# Supplementary Note: Stepwise redesign of a nanobody against a RelE/ParE family toxin

A tryptophan on a helix is the most distinctive residue of this site: a broad aromatic surface among smaller apolar side chains, with a tyrosine and an aspartate on the same helical face. It belongs to the target, a type II toxin-antitoxin system RelE/ParE family toxin from Nocardioidaceae. In such systems, the toxin is normally held in check by a partner antitoxin. The binder is a nanobody of 113 residues. All structures here are modelled, and every change in binding is a computer's estimate from those models, not a laboratory measurement.

Target sequence: MSVDLTEAVDYYRSIDADLPMRFADSYAQAVQQVWAHPTAIAEYLPGWRRVLLRTFPYLLVYAVDDEQIHVVGLFHTRRNPEFIKQTVGSRGDR

Starting nanobody: QVQLQESGGGLVQPGGSLRLSCAASGTSFNVNYIGWYRQAPGKERELVASILSPDYIIYAESVEGRFTISRDNVKNTLYLQMNSLKPEDTAMYYCRDLLRDSWGQGTQVTVSS

Co-folded model of the target and the binder:
Amino acid sequence: MSVDLTEAVDYYRSIDADLPMRFADSYAQAVQQVWAHPTAIAEYLPGWRRVLLRTFPYLLVYAVDDEQIHVVGLFHTRRNPEFIKQTVGSRGDR
Amino acid sequence: QVQLQESGGGLVQPGGSLRLSCAASGTSFNVNYIGWYRQAPGKERELVASILSPDYIIYAESVEGRFTISRDNVKNTLYLQMNSLKPEDTAMYYCRDLLRDSWGQGTQVTVSS
């Protein structure tokens, strides 16, 4: 997870000094949404759910397991879908 | 419900240090999504430092290298160590629980000669 955040934040820092903080806020809003309503969004893949960040083209991928929320990855919406599936599978063994 | 109480503010000379504390109480507190914000007179509130995941901390560019966020899970307390303070750091400092969007009442930091 920290690798995904580092890569996204570093990218936006290279564009504008104000964007890293805006990205962090958008990420936090997505986590808040997931925490408040863990099962409101249908599964994207068996066992995995995803939510789009509001003002940035990133997907937060997570799982819900026995009243726990597991944030597994953060991916640009244009990322290869097979890469996302493979990466999520290797990071999260439920 | 989470209730947040900031402390540790005060008057300090340029180049000095302060350590802010944010004590949290209530149900379901999660130290992995909590941060520090500040608001200077006549300016909008801005993020200073935040824990965004168990292993990722972000700092505003203006404080990176000078401020350090940390936490004590036993005491349910978030800290902000502020070193090499500048007059520009003068502001009301707030602790925020990002998951519940809960704010403390703030602690004043004033950096003046």

Numbering runs sequentially along each chain and does not follow an antibody scheme. The tryptophan is Trp35 of the target, and its neighbors on the helix include Asp25, Tyr27, Ala28, Val31 and Gln32. In the starting model, the binder's CDR3 covers this helix: Leu99 and Arg100 pack on Trp35, Leu98 on Ala28, and Arg96 forms a salt bridge with Asp25. Tyr33 in CDR1 rests on Val31. CDR2 reaches the target's N-terminal segment and first helix through Tyr56, while Leu52 and Ile58 cover apolar residues nearby. Each step below applies its swaps to the reference, the best design so far, which at first is the starting nanobody.

## 1. Y56F and R96Y

Step 1 combines Y56F in CDR2 with R96Y in CDR3. The pair is disfavored by the calculation, and the reference stays as it is. In the reference, Tyr56 packs on the target's Ser2, Leu5, Thr6 and Val9, and Arg96 pairs with the target's Asp25. The variant has no dependable modelled pose, so its new contacts are unknown. Tyrosine carries no positive charge to replace arginine's, which is one possible cost; Y56F may add its own.

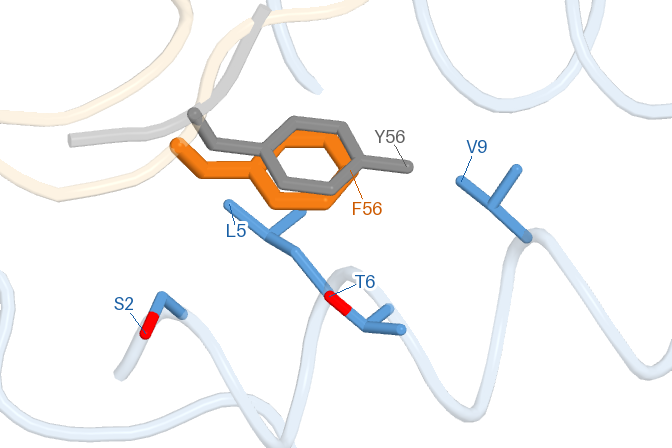
Close-up of Y56F, with the old side chain in gray, the new one in orange and target residues Ser2, Leu5, Thr6 and Val9 in blue. Dashes in these pictures mark polar contacts in a single prediction; the text counts only contacts that most of the models share.

## 2. S28A, L52D, Y56R and Y59H

Here S28A in CDR1 joins three CDR2 swaps: L52D, Y56R and Y59H. Predicted binding is far weaker, so none is kept. Leu52 of the reference packs on the target's Ala24 and Tyr27, and its backbone also hydrogen-bonds to Tyr27. Tyr56 covers Ser2, Leu5, Thr6 and Val9. Ser28 only grazes Trp35, and Tyr59 has no lasting contact. The variant's interface cannot be placed with confidence. A likely contributor is the negative charge of Asp52, poorly suited to the apolar surface that leucine covers.

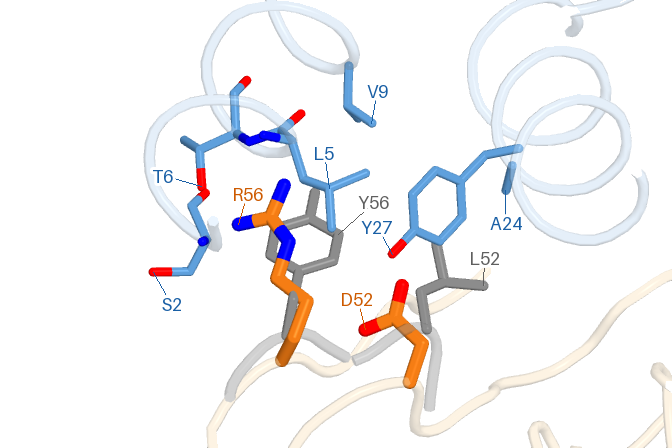
Close-up of Y56R and L52D, with the variant laid onto the earlier design's pose beside target residues Ser2, Leu5, Thr6, Val9, Ala24 and Tyr27.

## 3. Y56M and L99I

Y56M in CDR2 is paired with L99I in CDR3. The calculation strongly disfavors the combination, and the reference is unchanged. Tyr56 faces a mixed patch of the target, with Ser2 and Thr6 polar and Leu5 and Val9 apolar. Leu99 packs on Val31 and Trp35, and its backbone hydrogen-bonds to Gln32. No trustworthy pose shows what replaces these contacts. Methionine lacks a hydroxyl to offer the polar half of the patch, which may matter, though L99I cannot be excluded as the cause.

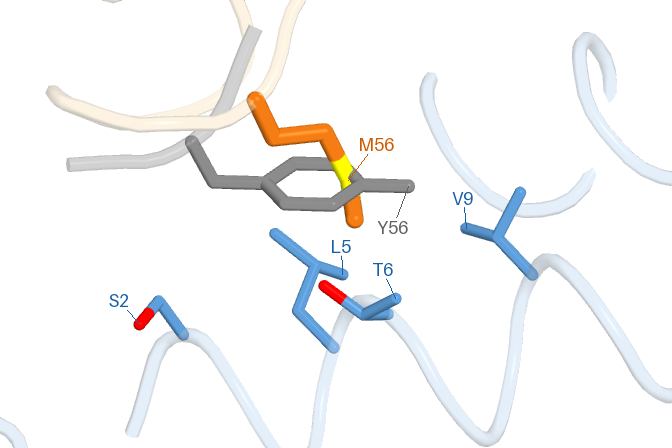
Close-up of Y56M, with target residues Ser2, Leu5, Thr6 and Val9.

## 4. Y56W, R96S, L99Y and D101E

This step makes one CDR2 swap, Y56W, and three in CDR3: R96S, L99Y and D101E. Together they are predicted to destabilize the complex by a large margin, and the reference stands. The positions begin with different roles: Tyr56 on the Ser2 to Val9 patch, Arg96 in its salt bridge with the target's Asp25, Leu99 against Val31 and Trp35, and Asp101 only brushing Gln32. The new arrangement is not reliably modelled. Tryptophan is bulkier than tyrosine and may fit the patch poorly, but four simultaneous changes leave the blame unassigned.

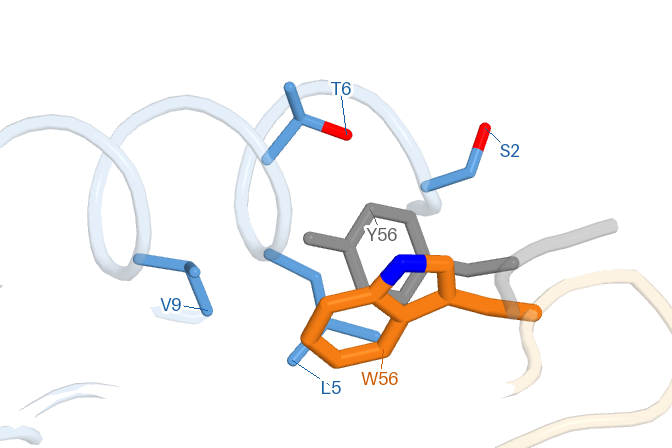
Close-up of Y56W, with target residues Ser2, Leu5, Thr6 and Val9.

## 5. S53I, D55N, Y56I and R100S

Three neighbors in CDR2 change through S53I, D55N and Y56I, alongside R100S in CDR3. Predicted binding is much weaker than for the reference, which is retained. Before the swaps, Ser53 lightly touches the target's Leu5 and Tyr27, Asp55 hydrogen-bonds to Ser2, Tyr56 covers its usual patch, and Arg100 packs on Trp35. The variant lacks a usable pose. Serine is much smaller than arginine and can probably cover less of Trp35, but the contribution of each swap remains open.

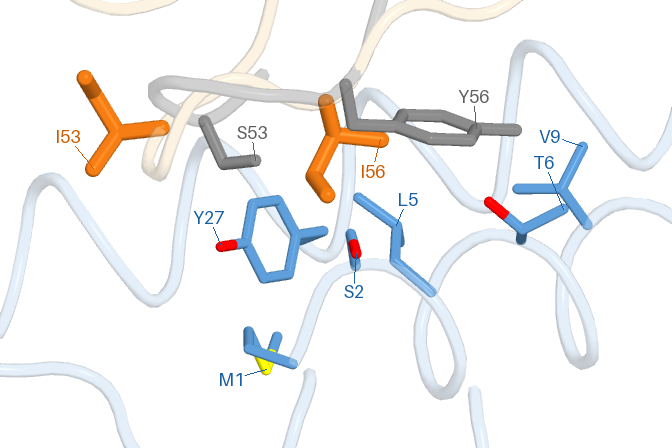
Close-up of Y56I and S53I, with target residues Met1, Ser2, Leu5, Thr6, Val9 and Tyr27.

## 6. D55G, Y56V, I58V and R100S

D55G, Y56V and I58V alter CDR2, while R100S alters CDR3. The set is disfavored by the calculation, and no swap is carried forward. Asp55 starts with a hydrogen bond to the target's Ser2, Tyr56 packs on the adjoining patch, Ile58 on Val9, Pro20 and Ala24, and Arg100 on Trp35. Their replacements cannot be located with confidence. Glycine has no side chain with which to restore the bond to Ser2, a plausible part of the loss. The smaller side chains at the other three positions may also contribute.

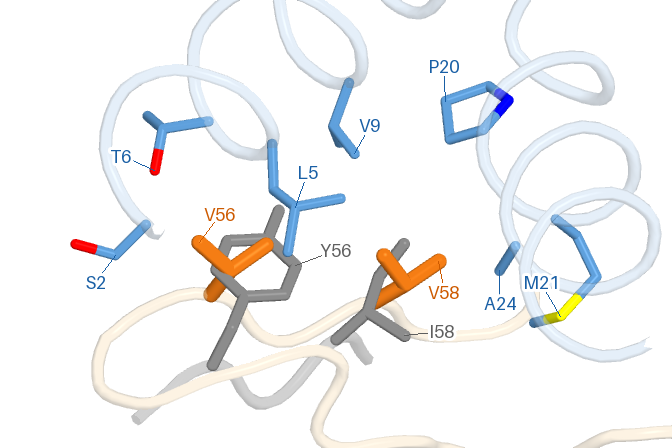
Close-up of Y56V and I58V, with target residues Ser2, Leu5, Thr6, Val9, Pro20, Met21 and Ala24.

## 7. L52M, Y56K, I58W and L98D

The CDR2 swaps L52M, Y56K and I58W are tried with L98D in CDR3. As a group they are predicted to destabilize the complex strongly, leaving the reference in place. Three of the original residues cover apolar target surface: Leu52 on Ala24 and Tyr27, Ile58 on Val9, Pro20 and Ala24, and Leu98 on Ala28. Tyr56 spans the mixed patch. The model does not settle on a pose for the variant. Asp98 would bring a charge toward apolar Ala28, a probable penalty, although the other swaps may be just as costly.

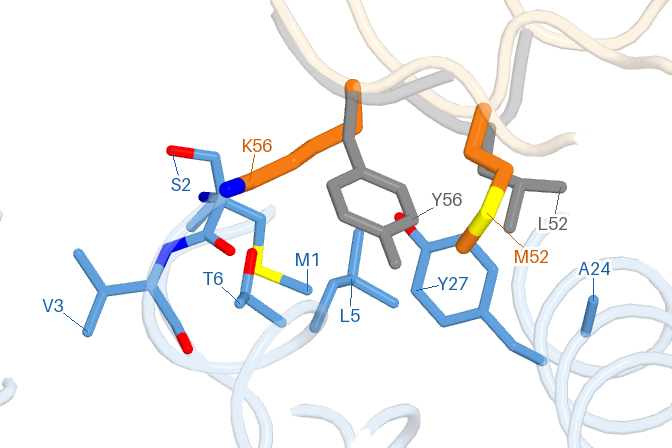
Close-up of Y56K and L52M, with the variant laid onto the earlier design's pose beside target residues Met1, Ser2, Val3, Leu5, Thr6, Ala24 and Tyr27.

## 8. L98W and L99N

Two adjacent CDR3 residues change in this step, through L98W and L99N. The pair is favored by the calculation and becomes the new reference. Trp98 still packs on the target's Ala28, as Leu98 did. Asn99 keeps the contact with Trp35 but gives up Val31 and the backbone hydrogen bond to Gln32. Arg96 also loses its salt bridge with Asp25, so that bridge is not essential to a better prediction. Elsewhere, Leu52 now reaches Leu5 and Ala60 packs on Met21. This added apolar contact may help, but the contacts do not fully explain the gain or divide it between the swaps.

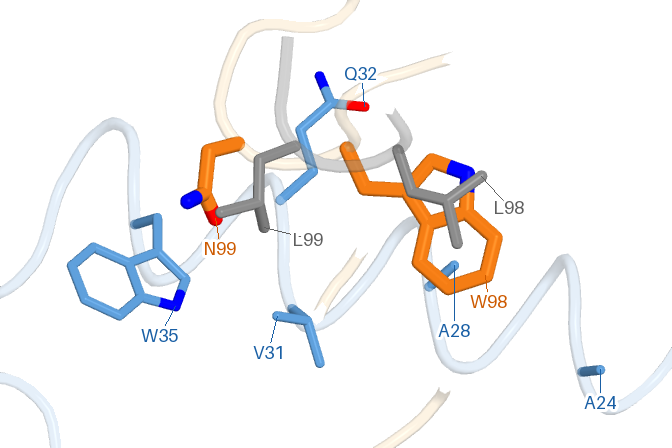
Close-up of L99N and L98W, with target residues Ala24, Ala28, Val31, Gln32 and Trp35.

## 9. Y56T and I58V

Working from the Trp98 and Asn99 design, step 9 introduces Y56T and I58V in CDR2. Predicted binding is weaker, and both swaps are dropped. Thr56 retains only Leu5 from tyrosine's packing contacts, while gaining a hydrogen bond to the target's Thr6. Val58 keeps all of isoleucine's partners: Val9, Pro20, Met21 and Ala24. The Leu52 backbone loses its hydrogen bond to Tyr27, and the binder's Glu61 comes close to the like-charged Asp18. Threonine's smaller size probably accounts for the reduced packing at 56, though not necessarily for the whole result.

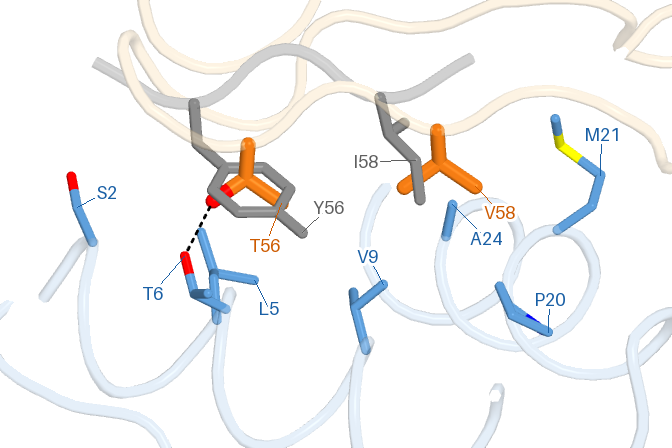
Close-up of I58V and Y56T, with target residues Ser2, Leu5, Thr6, Val9, Pro20, Met21 and Ala24.

## 10. N30S and R96N

N30S in CDR1 and R96N in CDR3 are introduced together. The calculation disfavors them, so the reference does not move. Position 30 has no steady contact before or after. Arg96, which merely skims the target's Gln32 in this reference, gives way to an asparagine that hydrogen-bonds to it. The binder also shifts: Tyr33 exchanges Val31 for Tyr27, Trp98 gains Tyr27, and Leu52 loses both Ala24 and its backbone hydrogen bond to Tyr27. The losses around Leu52 may outweigh the new polar contact, but the balance is uncertain.

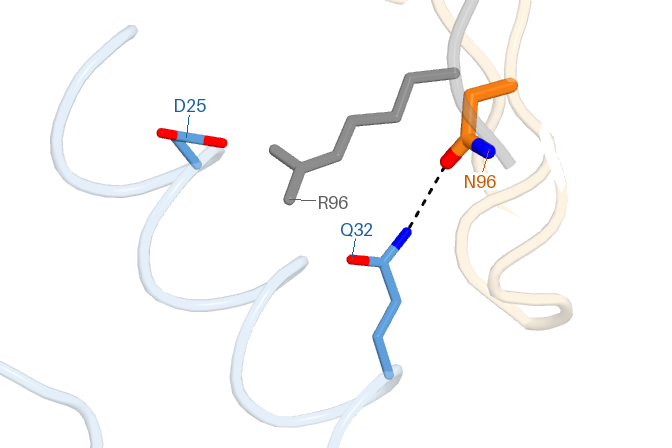
Close-up of R96N, with target residues Asp25 and Gln32.

## 11. L52W and W98L

L52W enlarges a CDR2 side chain, while W98L returns a CDR3 position to its starting residue. Predicted binding is far weaker, and the reference keeps Leu52 and Trp98. That leucine packs on the target's Leu5, Ala24 and Tyr27 and makes a backbone hydrogen bond to Tyr27; Trp98 packs on Ala28. No firm pose emerges for the variant. Tryptophan may be too bulky for the space leucine fills, yet the loss of Trp98 could matter as well.

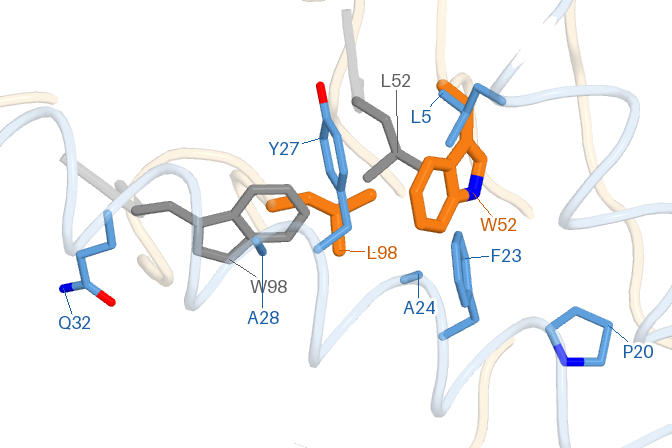
Close-up of L52W and W98L, with target residues Leu5, Pro20, Phe23, Ala24, Tyr27, Ala28 and Gln32.

## 12. N30H, L52D, S53Y and Y56E

N30H in CDR1 accompanies L52D, S53Y and Y56E in CDR2. The combination is strongly disfavored by the calculation, and all four swaps are discarded. Leu52 and Tyr56 supply the main contacts at stake, on Leu5, Ala24 and Tyr27 and on Ser2, Leu5, Thr6 and Val9 of the target. Ser53 makes only light contact and Asn30 none that lasts. The replacements have no well-defined pose. Two new acidic side chains facing largely apolar surface are a likely burden, so this step says little about Tyr53 or His30 alone.

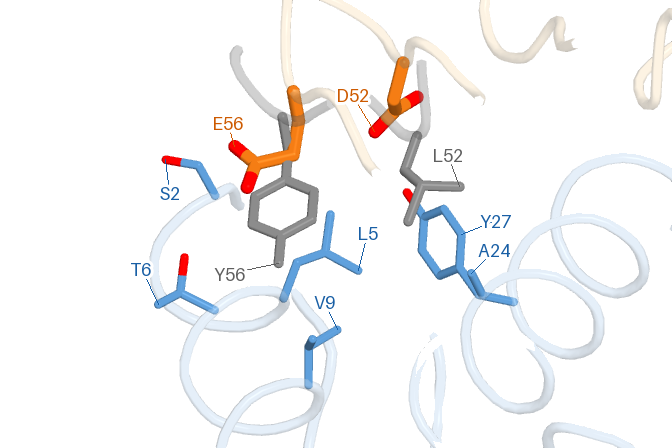
Close-up of L52D and Y56E, with the variant laid onto the earlier design's pose beside target residues Ser2, Leu5, Thr6, Val9, Ala24 and Tyr27.

## 13. Y56I, W98Y, N99L and D101N

Y56I in CDR2 is combined with W98Y, N99L and D101N in CDR3. The set is predicted to destabilize the complex by a wide margin, and the reference persists. It gives up Tyr56 on its mixed patch, Trp98 on the target's Ala28, Asn99 on Trp35, and Asp101, which both packs on and hydrogen-bonds to Gln32. What forms instead is unclear from the model. Isoleucine offers no polar group to Ser2 or Thr6, one possible weakness among several. Bringing back Leu99 does not rescue this combination.

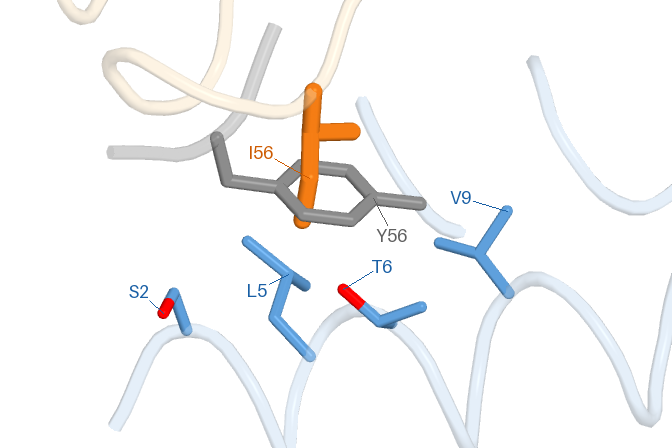
Close-up of Y56I, with target residues Ser2, Leu5, Thr6 and Val9.

## 14. Y33T and L52T

Threonine replaces a larger residue twice, as Y33T in CDR1 and L52T in CDR2. Predicted binding is much weaker, so the reference is kept. Tyr33 packs on the target's Val31 and Trp35, while Leu52 covers Leu5, Ala24 and Tyr27 and hydrogen-bonds to Tyr27 through its backbone. The variant's pose is too uncertain to compare. Threonine is smaller than either residue and probably leaves part of the apolar helix surface uncovered. Which position matters more cannot be told.

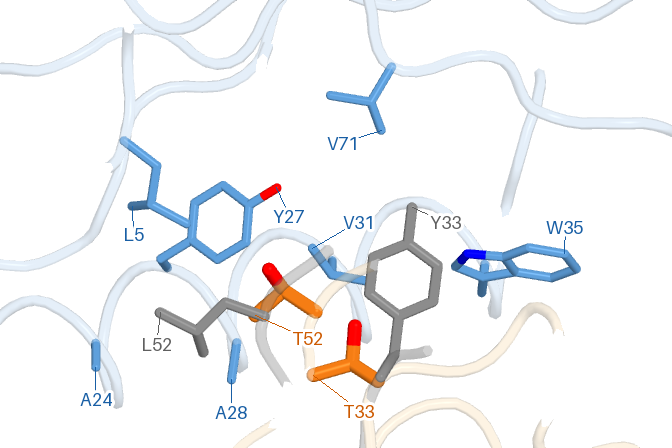
Close-up of L52T and Y33T, with target residues Leu5, Ala24, Tyr27, Ala28, Val31, Trp35 and Val71.

## 15. Y33F, S53Y, P54D and Y56T

Y33F in CDR1 joins S53Y, P54D and Y56T in CDR2. The four together are strongly favored by the calculation, and all are carried into the new reference. The binder shifts on the target. Phe33 packs on Tyr27, Ala28 and Val31, leaving Trp35. Tyr53, where serine made only light contact, packs on Tyr27, Val71, Gly73 and Leu74, and its side chain hydrogen-bonds to the backbone of Leu74. Asp54 and Thr56 both pack on Leu5.

The unchanged Asn32 gains a backbone hydrogen bond to Tyr27 and side-chain hydrogen bonds to the backbones of Ile69 and Val71. In exchange, Tyr37 loses its hydrogen bond to Asp25, and Leu52 loses Ala24 and its backbone bond to Tyr27. The new contacts with the target's strand plausibly drive the gain, but no single swap can claim it.

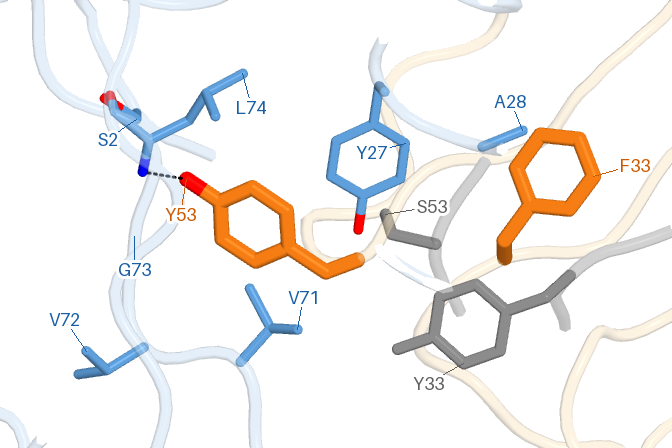
Close-up of S53Y and Y33F, with target residues Ser2, Tyr27, Ala28, Val71, Val72, Gly73 and Leu74.

## 16. L52D and T56M

From the shifted design, step 16 makes two CDR2 swaps, L52D and T56M. They are strongly disfavored by the calculation, and the reference retains Leu52 and Thr56. Here the leucine packs on the target's Leu5 and Tyr27, and the threonine on Leu5. The model gives no clear picture of the new contacts. Placing a charged aspartate near Leu5 is the simplest suspected problem, while the effect of Met56 remains unresolved.

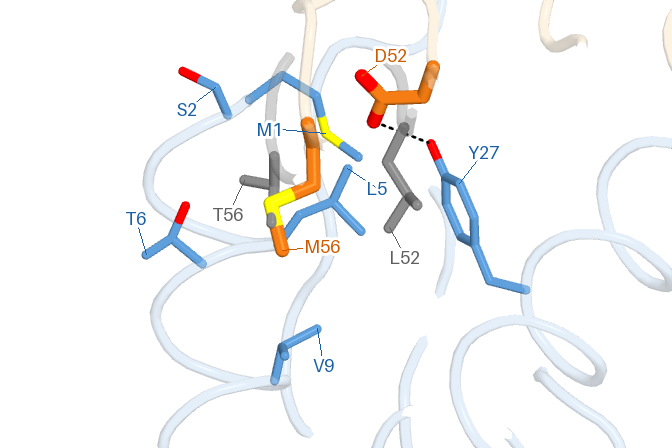
Close-up of T56M and L52D, with target residues Met1, Ser2, Leu5, Thr6, Val9 and Tyr27.

## 17. N30S and I57T

N30S in CDR1 and I57T in CDR2 alter residues at the margin of the interface. Even so, predicted binding is far weaker, and neither swap is adopted. Asn30 has only a faint contact with the target's Trp35, which serine does not keep. Position 57 has no steady contact with either residue. Tyr53 gains Leu5, while Ala60 loses Met21. These modest changes do not explain so large a drop, and its cause is left open.

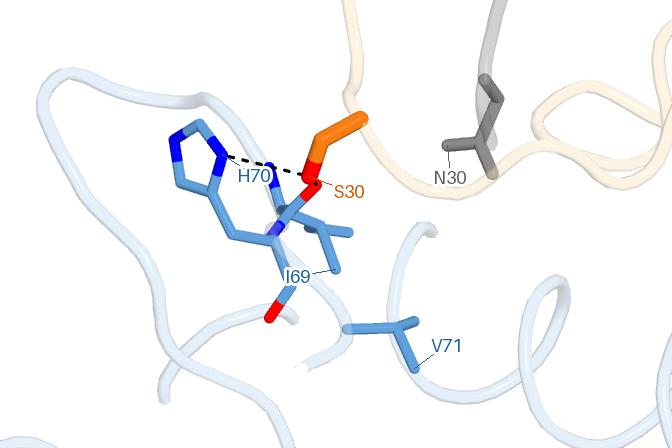
Close-up of N30S, with the old binder laid onto the new pose beside target residues Ile69, His70 and Val71.

## 18. N30G, L52D, D55G and I58V

N30G in CDR1 is tried with L52D, D55G and I58V in CDR2. The group is predicted to destabilize the complex severely, and the reference is not replaced. Leu52 packs on the target's Leu5 and Tyr27, and Ile58 on Val9, Pro20, Met21 and Ala24. Asn30 barely meets Trp35, and Asp55 has no steady contact in this pose. The variant cannot be positioned confidently. Aspartate's charge again suits the apolar surroundings of position 52 poorly, a reasonable but unisolated explanation.

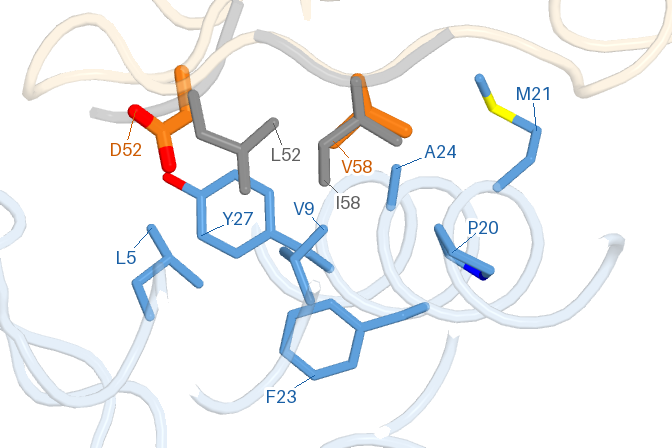
Close-up of I58V and L52D, with the variant laid onto the earlier design's pose beside target residues Leu5, Val9, Pro20, Met21, Phe23, Ala24 and Tyr27.

## 19. N32I, L52V, Y53W and D54N

N32I in CDR1 accompanies L52V, Y53W and D54N in CDR2. Predicted binding is far weaker, and the reference is retained. Ile32 packs on the target's Tyr27 and Val31, but asparagine's hydrogen bonds to Tyr27, Ile69 and Val71 disappear. Val52 keeps Leu5 and Tyr27. Trp53 gains Met1, Ser2 and Leu5, yet loses Gly73, Leu74 and the hydrogen bond to Leu74. Asn54 no longer packs on Leu5, nor does Thr56, and Trp98 leaves Gln32. Tyr37 does gain a hydrogen bond to Asp25. Isoleucine's apolar side chain cannot replace asparagine's polar bonds to the strand, a likely part of the deficit.

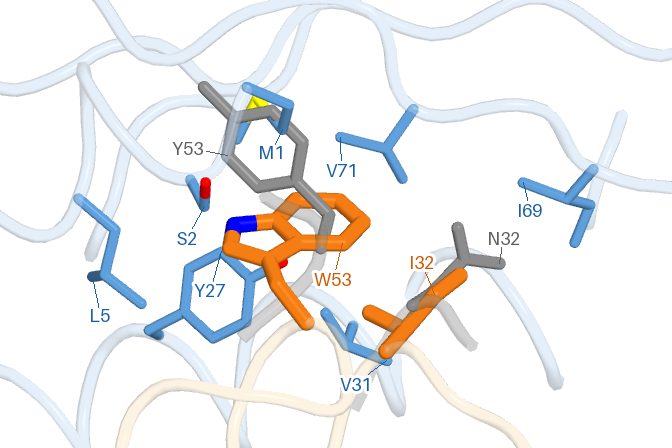
Close-up of Y53W and N32I, with target residues Met1, Ser2, Leu5, Tyr27, Val31, Ile69 and Val71.

## The final design

The best design is the one formed at step 15. It combines L98W and L99N with Y33F, S53Y, P54D and Y56T, and its predicted binding is far stronger than that of the starting nanobody. Confidence in its modelled interface is moderate.

Final nanobody: QVQLQESGGGLVQPGGSLRLSCAASGTSFNVNFIGWYRQAPGKERELVASILYDDTIIYAESVEGRFTISRDNVKNTLYLQMNSLKPEDTAMYYCRDWNRDSWGQGTQVTVSS

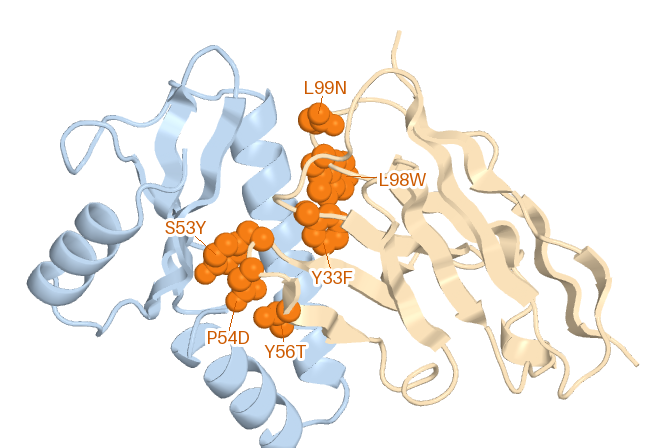
The whole final complex, with the target in pale blue, the binder in pale orange and the side chains that differ from the start as orange spheres.

## What this target wants from a binder

The predictions favor a binder that covers the apolar helix surface and also reaches the strand from Ile69 to Leu74. No swap was tested alone, so these lessons describe combinations and remain provisional.

In the helix-facing part, position 52 favors leucine. Aspartate fails there in four different sets, and methionine, tryptophan, threonine and valine also appear only in disfavored ones. Valine preserves the listed contacts, so its own effect is unclear. Phenylalanine at 33 suits Tyr27, Ala28 and Val31, and isoleucine at 58 covers Val9, Pro20, Met21 and Ala24. Valine can keep those last contacts, but occurs only in losing sets. In CDR3, the favored pair is tryptophan at 98, on Ala28 and Gln32, with asparagine at 99, on Trp35.

For the strand, the best model uses tyrosine at 53 and asparagine at 32, both able to pack and hydrogen-bond. Context matters: Tyr53 also appears in a losing set alongside two new acids. Position 56 depends on context too. Tyrosine serves the earlier pose, whereas threonine is disfavored there but belongs to the favored set in the shifted one. Apolar or charged replacements at 56 appear only in disfavored sets.

What to avoid, on these predictions, is acidic charge at 52, loss of polar groups facing the strand, and the assumption that a residue with few contacts is free to change, as step 17 warns. At the edge, the binder's Glu64 forms a salt bridge with Arg13, while Glu61 lies near the like-charged Asp18, so further negative charge beside Asp18 is best approached with caution.